# Mutations in a minibinder against bacterial ribulose-phosphate 3-epimerase

Target, ribulose-phosphate 3-epimerase: MIQIAPSILAADFAKLGDEIRAIEAAGADIIHWDIMDGHYNPNLTFGPPVIAGLRNATQLPFDAHLMVTNPDAIIEDVAKAGCQMISVHVETCDPKVTLPAIQKLGCKAGIVVDAKTPVEELLPYLPLADYVLVMTVQTGYAGQKMIPDCLEKMKIVRDKLKELNHAIPIQADGGVTPDTLKLFLDAGASILVAGNAVFKSGDYAKAIQQLKS

Starting binder: MKKLREVADIAIKKAVEVARKEGVKEVVAQIQYRTKDGERVKPLLVQVDGDKVNVIASIKEEELEDDVEEAKFTIYLLEPDNIFFYGVFEVEN

Co-folded model of the target and the binder:
Amino acid sequence: MIQIAPSILAADFAKLGDEIRAIEAAGADIIHWDIMDGHYNPNLTFGPPVIAGLRNATQLPFDAHLMVTNPDAIIEDVAKAGCQMISVHVETCDPKVTLPAIQKLGCKAGIVVDAKTPVEELLPYLPLADYVLVMTVQTGYAGQKMIPDCLEKMKIVRDKLKELNHAIPIQADGGVTPDTLKLFLDAGASILVAGNAVFKSGDYAKAIQQLKS
Amino acid sequence: MKKLREVADIAIKKAVEVARKEGVKEVVAQIQYRTKDGERVKPLLVQVDGDKVNVIASIKEEELEDDVEEAKFTIYLLEPDNIFFYGVFEVEN
């Protein structure tokens, strides 16, 4: 079953509560929060106080994607802010420590590999993860086009999970549109993070329905 | 019916045994189990260095007292650049 996780990064920040309520009414499954600290990426977005202030706008799970240089310092606050899913980059932590720590907080632990990072750096940690995020754009900004080489990384993850007999979802983030949908599904994605394809569509429900099989 | 603590102890014991047999320092024992509230998956990272054993667990202290209806665990061998599926082990009720 395909789940759609609209990315708040592409939403209108002046009315986030209204945006979240509209996306839930439009059939979204997950709210995706791109958290950036200005150090891993030059962009600075939002964090636990904003997330906590919006927790009650919806019953949907919150998925916190931590693009930060020290995720261990904030995962407790992110969980307390009301996130059910927390993903961390293989590039910024020791996943053997961080993934179990997320799970101990009662959250699903995601492991992320960035677009430039060889997939082999992620593979050893798959048994510790509840889901895998394969970036298909460079991190930092909304609206980027999908990088085709990153779909090959996703297929490698799909095949490795089957080999390991570890059935966890693969999350795709970057360049998800109706035109790229089949490529992501064929590569094994079942959670689709979509930003501009939803928030700039003019019709959230139609956009979300087009991304669901 | 076993408690999750008992299941974890069984999985850790087997993980240490496998680590020593295969000559690896790190093993994941991924416990898949069912409670009255549904199915759960909890990895245990077991690190073996000679006589020293360290366990990094994803299990909350209160969860250790959960009643387990069914359980199995999968053992993976960890190496710096690779991971290997070792086997699946059923936990007897």

All structures and binding outcomes here are predicted by computation, and none has been measured.

## E26→R and A57→E

The first variant combines E26→R in binder strand 1 with A57→E in strand 3, and it ranks far worse than the starting design. Binder E26 originally forms a salt bridge with target K96, while A57 only grazes target P100 and K104. The variant has no reliably predicted binding position. Repulsion between arginine and lysine is a plausible cause, although the two mutations are not separated. The starting design remains the baseline.

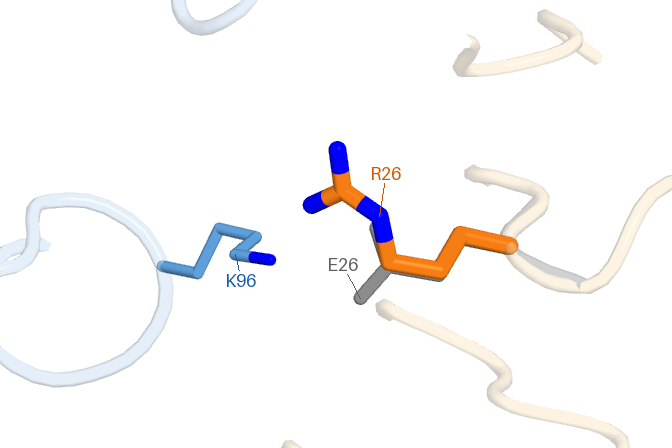
E26→R beside target K96, with the variant overlaid on the earlier pose, the old side chain in gray, the new one in orange and the target residue in blue. The close-ups each come from a single predicted structure, whose polar contacts are dashed; the text counts only contacts that most of the models share.

## F84→H

Replacing binder F84, in strand 5, with histidine is predicted to strengthen binding. Neither the phenylalanine nor the smaller, more polar histidine touches the target consistently, so the contacts do not explain the gain. The variant becomes the baseline.

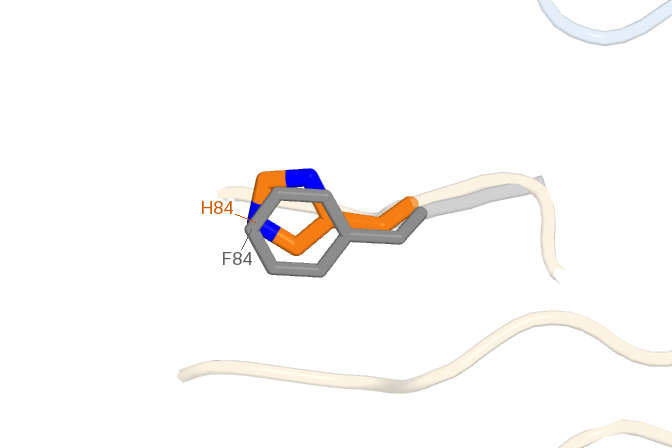
F84→H, with no target residue near enough to be drawn.

## I56→K

With I56→K in binder strand 3, the design scores below the baseline. Isoleucine rests against P100 in a target helix, and lysine reaches both P100 and target V97. Despite that wider reach, a flexible, charged side chain probably suits this nonpolar patch less well than a branched hydrocarbon. I56 is retained.

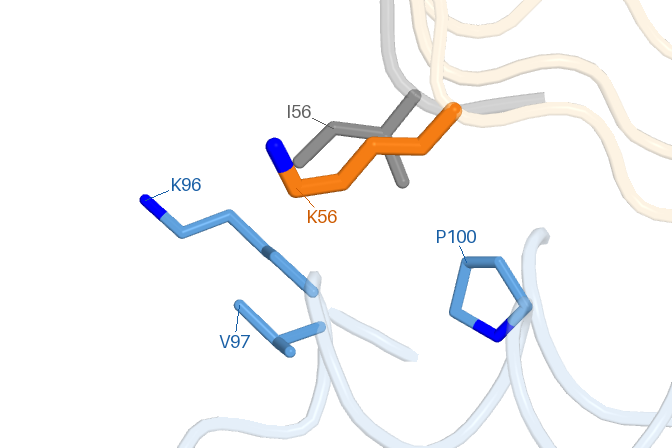
I56→K with target K96, V97 and P100.

## E26→L

The binder mutation E26→L underperforms severely in silico. Glutamate both lies against target K96 and pairs with its positive charge, whereas with leucine the complex cannot be modelled with confidence. Leucine has comparable bulk but no charge, which suggests that the salt bridge matters more than filling the space. The baseline keeps E26.

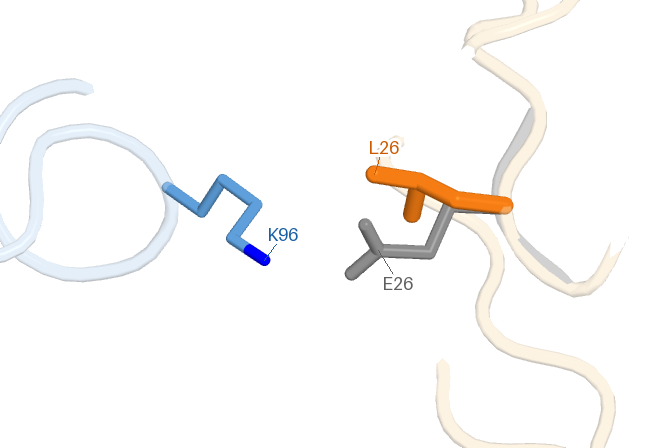
E26→L near target K96, superimposed on the earlier design's pose.

## L45→S

In binder strand 2, L45→S is predicted to weaken binding greatly. Leucine lies against target K96, and with serine the binder's placement becomes uncertain. Lysine has a long hydrocarbon stem beneath its charged tip, and a small, polar serine is probably unable to cover it. The mutation is dropped.

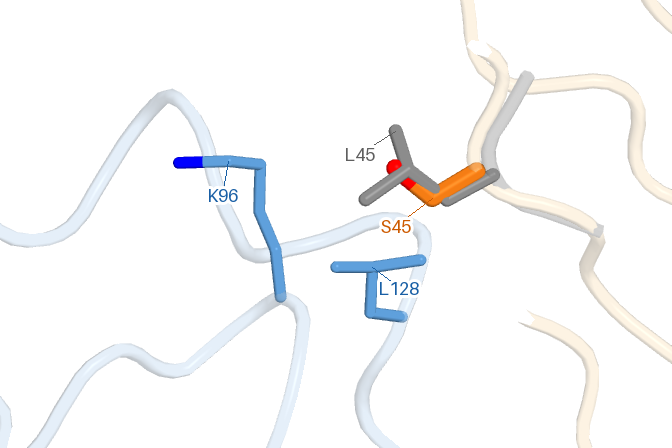
L45→S with target K96 and L128.

## E26→K

A lysine in place of binder E26 ranks far worse than the baseline. The acid that pairs with target K96 gives way to a like charge, and no dependable complex emerges. Here the charge reversal stands alone, so the earlier E26→R result need not depend on A57→E. Glutamate stays.

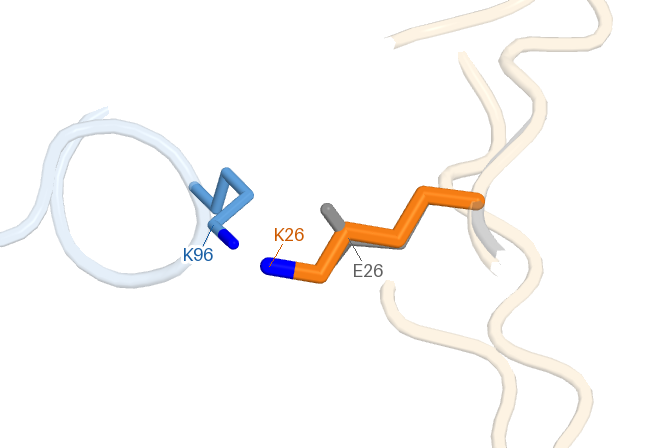
E26→K next to target K96, overlaid on the earlier pose.

## I83→R

The variant carrying I83→R in binder strand 5 scores far below the baseline. Isoleucine sits among target P124, P127 and L164, and its backbone hydrogen-bonds to target K160. With arginine, the binding mode is unresolved. A long, charged side chain is likely to fit poorly among these nonpolar helical residues, and the baseline is unchanged.

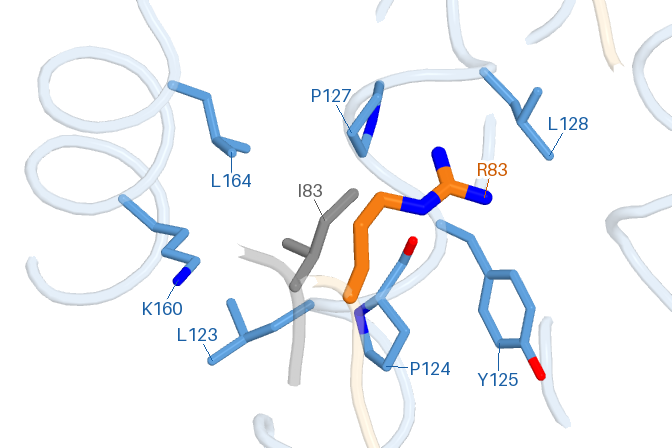
I83→R among target residues including P124, P127, K160 and L164.

## I83→F

A large loss of binding is also predicted for binder I83→F. Phenylalanine preserves the hydrophobic character that isoleucine presents to target P124, P127 and L164, yet the variant cannot be placed reliably. Hydrophobicity alone therefore seems insufficient, and the rigid ring may need more room than the site offers. It is not carried forward.

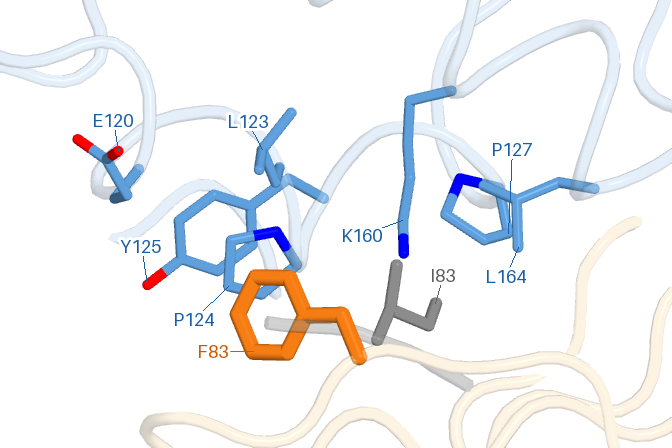
I83→F laid onto the earlier pose, with nearby target residues including P124, P127, K160 and L164.

## P43→N

Changing binder P43, in strand 2, to asparagine gives a variant that outperforms the baseline in silico. Proline contacts target Q103 and L128. Asparagine keeps the L128 contact and adds a hydrogen bond to the backbone of target P127, although binder Q30 loses its hydrogen bond to target H166. The gain may reflect asparagine's ability to donate hydrogen bonds, or the removal of a proline from a strand. N43 joins H84 in the baseline.

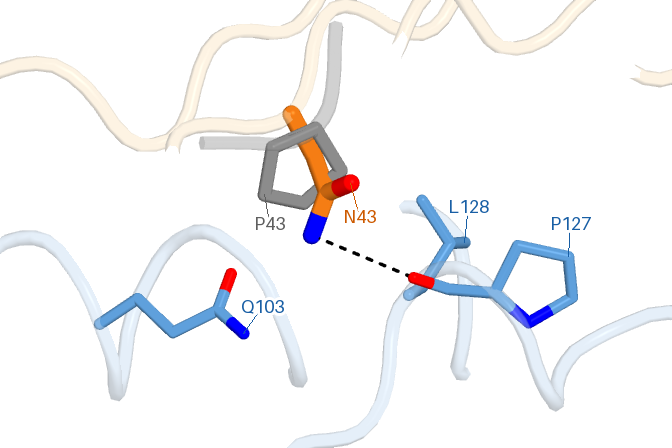
P43→N with target Q103, P127 and L128.

## D81→G and I83→A

Together, D81→G in a binder loop and I83→A in strand 5 are predicted to strengthen binding greatly. Position 81 only skims target E120, L123 and P124, before and after. Alanine retains isoleucine's contacts with target P124, P127 and L164, along with the backbone hydrogen bond to K160. Elsewhere, binder L78 now meets target P127, binder N43 shifts its hydrogen bond from the P127 backbone to target Q103, and binder Y76 loses its hydrogen bond to the backbone of target L164.

The smaller alanine may let the sheet settle more comfortably against the helices, while glycine may relax the loop or remove a like charge near target E120. Neither mutation is tested alone, so the credit cannot be divided. Both enter the baseline.

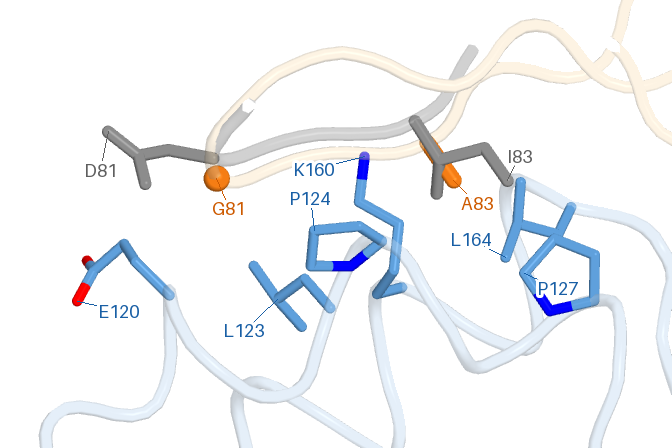
D81→G and I83→A with target E120, L123, P124, P127, K160 and L164.

## A83→L

Enlarging binder A83 to leucine ranks far worse than the new baseline. Alanine's fit against target P124, P127 and L164 gives way to an uncertain complex. Taken with arginine and phenylalanine, this points to a tight site. Because the equally large isoleucine is tolerated in earlier variants, shape probably matters as well as volume. A83 is kept.

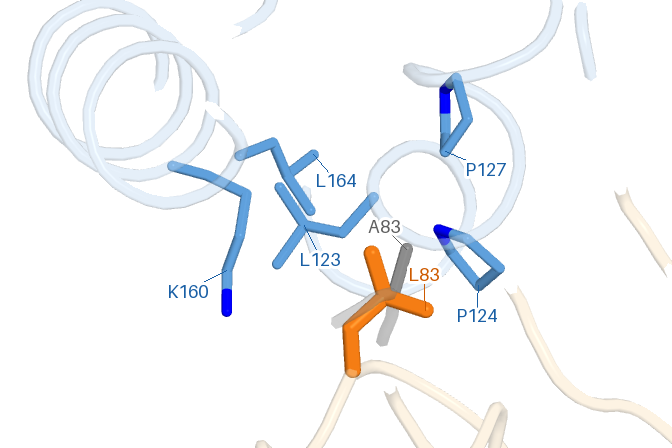
A83→L with target L123, P124, P127, K160 and L164.

## A57→S and N82→D

Pairing A57→S in binder strand 3 with N82→D in strand 5 leaves predicted binding essentially unchanged. Serine, like alanine, only brushes target P100 and K104. Aspartate converts the hydrogen bond between binder N82 and target K160 into a salt bridge. The mutations may each be neutral or may offset one another, and neither is adopted.

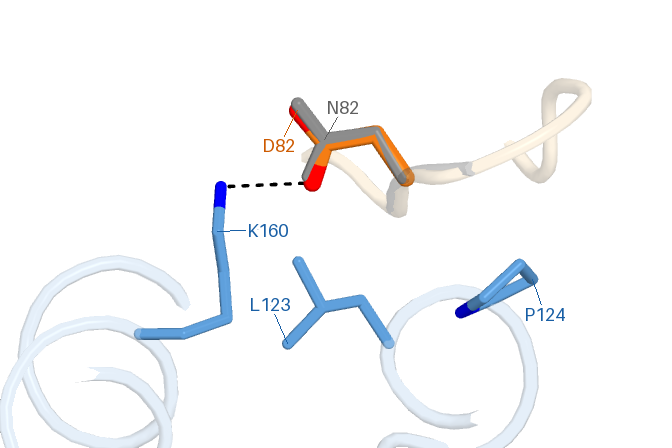
N82→D with target L123, P124 and K160.

## N43→R and Y76→F

The variant with N43→R in binder strand 2 and Y76→F in strand 4 scores about level with the baseline. Arginine stays against target L128 and trades the hydrogen bond to Q103 for hydrogen bonds to the backbone of target P127 and A129, plus a salt bridge with target D130. Phenylalanine keeps tyrosine's contacts with target P127 and L164 and also touches H166.

However, binder Q30 loses its hydrogen bond to the target P127 backbone, and binder S58 parts from target P100. These gains and losses may cancel, and the baseline stands.

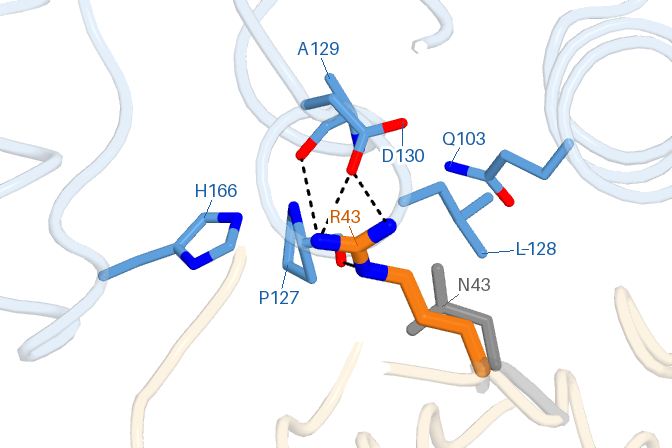
N43→R with target Q103, P127, L128, A129, D130 and H166.

## E26→Y

Tyrosine in place of binder E26 underperforms in silico. It still lies against target K96, but the salt bridge is gone. Binder Y76 regains its hydrogen bond to the target L164 backbone, while binder S58 loses contact with target P100. An aromatic ring alongside lysine may partly compensate for the missing charge, but E26 remains in the baseline.

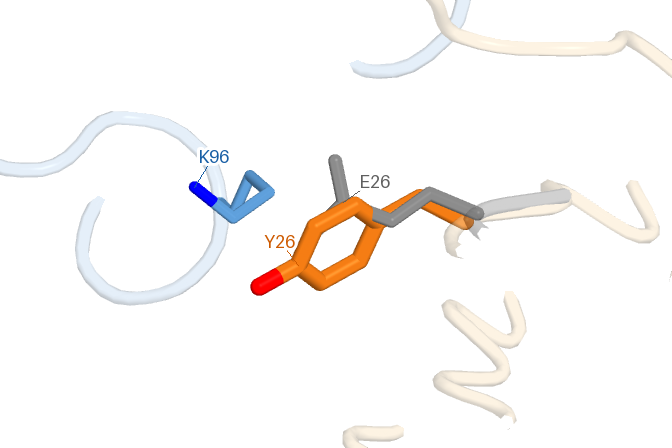
E26→Y beside target K96.

## N82→D

On its own, binder N82→D ranks about the same as the baseline. A salt bridge again replaces the hydrogen bond to target K160, and the added attraction may be balanced by the cost of stripping water from the charges. The result also suggests that A57→S contributes little in the earlier pair. N82 is retained.

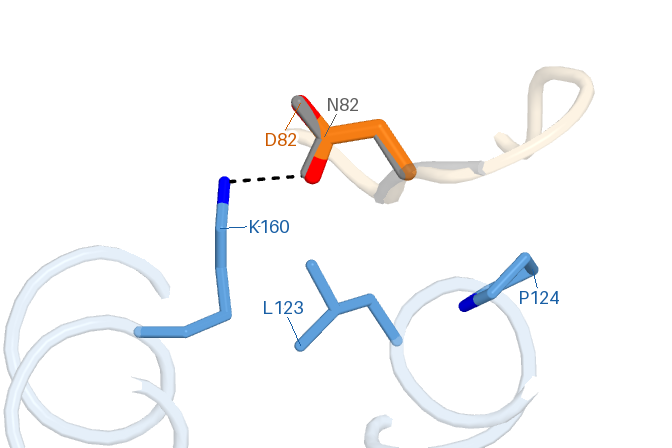
N82→D near target L123, P124 and K160.

## E26→Q and L78→M

Combining E26→Q in binder strand 1 with L78→M in strand 4 is predicted to weaken binding sharply. Glutamine touches target K96 but cannot form the salt bridge. Methionine exchanges leucine's contact with target P127 for contacts with target K96, Y125 and L128. As with E26→Y, binder Y76 gains a hydrogen bond to the target L164 backbone and binder S58 leaves target P100. Loss of the charge would agree with the other results at position 26, though methionine may share the blame. Neither mutation is kept.

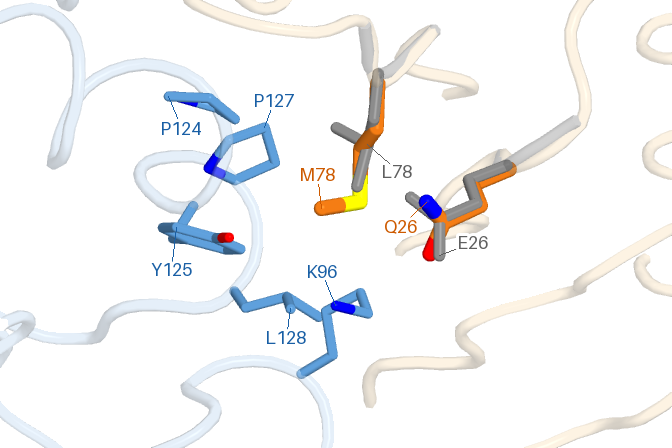
E26→Q and L78→M with target K96, P124, Y125, P127 and L128.

## The design with P43→N, D81→G, I83→A and F84→H

The best design carries these four mutations, ranks far better than the start and has a confidently predicted interface.

Its sequence is: MKKLREVADIAIKKAVEVARKEGVKEVVAQIQYRTKDGERVKNLLVQVDGDKVNVIASIKEEELEDDVEEAKFTIYLLEPGNAHFYGVFEVEN

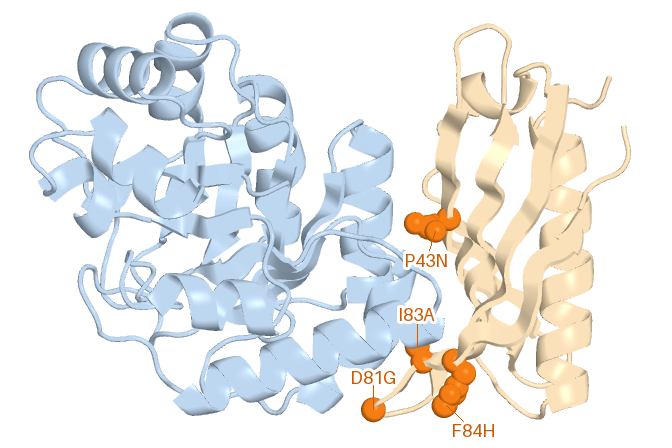
The whole final complex, with the target in pale blue, the binder in pale orange and the side chains that differ from the start as orange spheres.

The predictions favor a binder that meets target K96 with both charge and nonpolar surface, through glutamate at position 26 and leucine at 45. Against target P124, P127 and L164, they favor a small alanine at binder position 83, accompanied by glycine at 81. Binder V28, Y76, L78 and F85 extend the nonpolar contact around target P127 and L164, and binder I56 covers target P100.

Polar positions appear more permissive. At binder position 43, hydrogen-bonding asparagine ranks above proline, and arginine is tolerated alongside Y76→F. At 82, asparagine and aspartate serve about equally well opposite target K160. Histidine is preferred to phenylalanine at 84 for reasons the contacts do not reveal. The changes to avoid, on these predictions, are removing or reversing the negative charge at 26, putting serine at 45 or lysine at 56, and crowding position 83 with leucine, phenylalanine or arginine.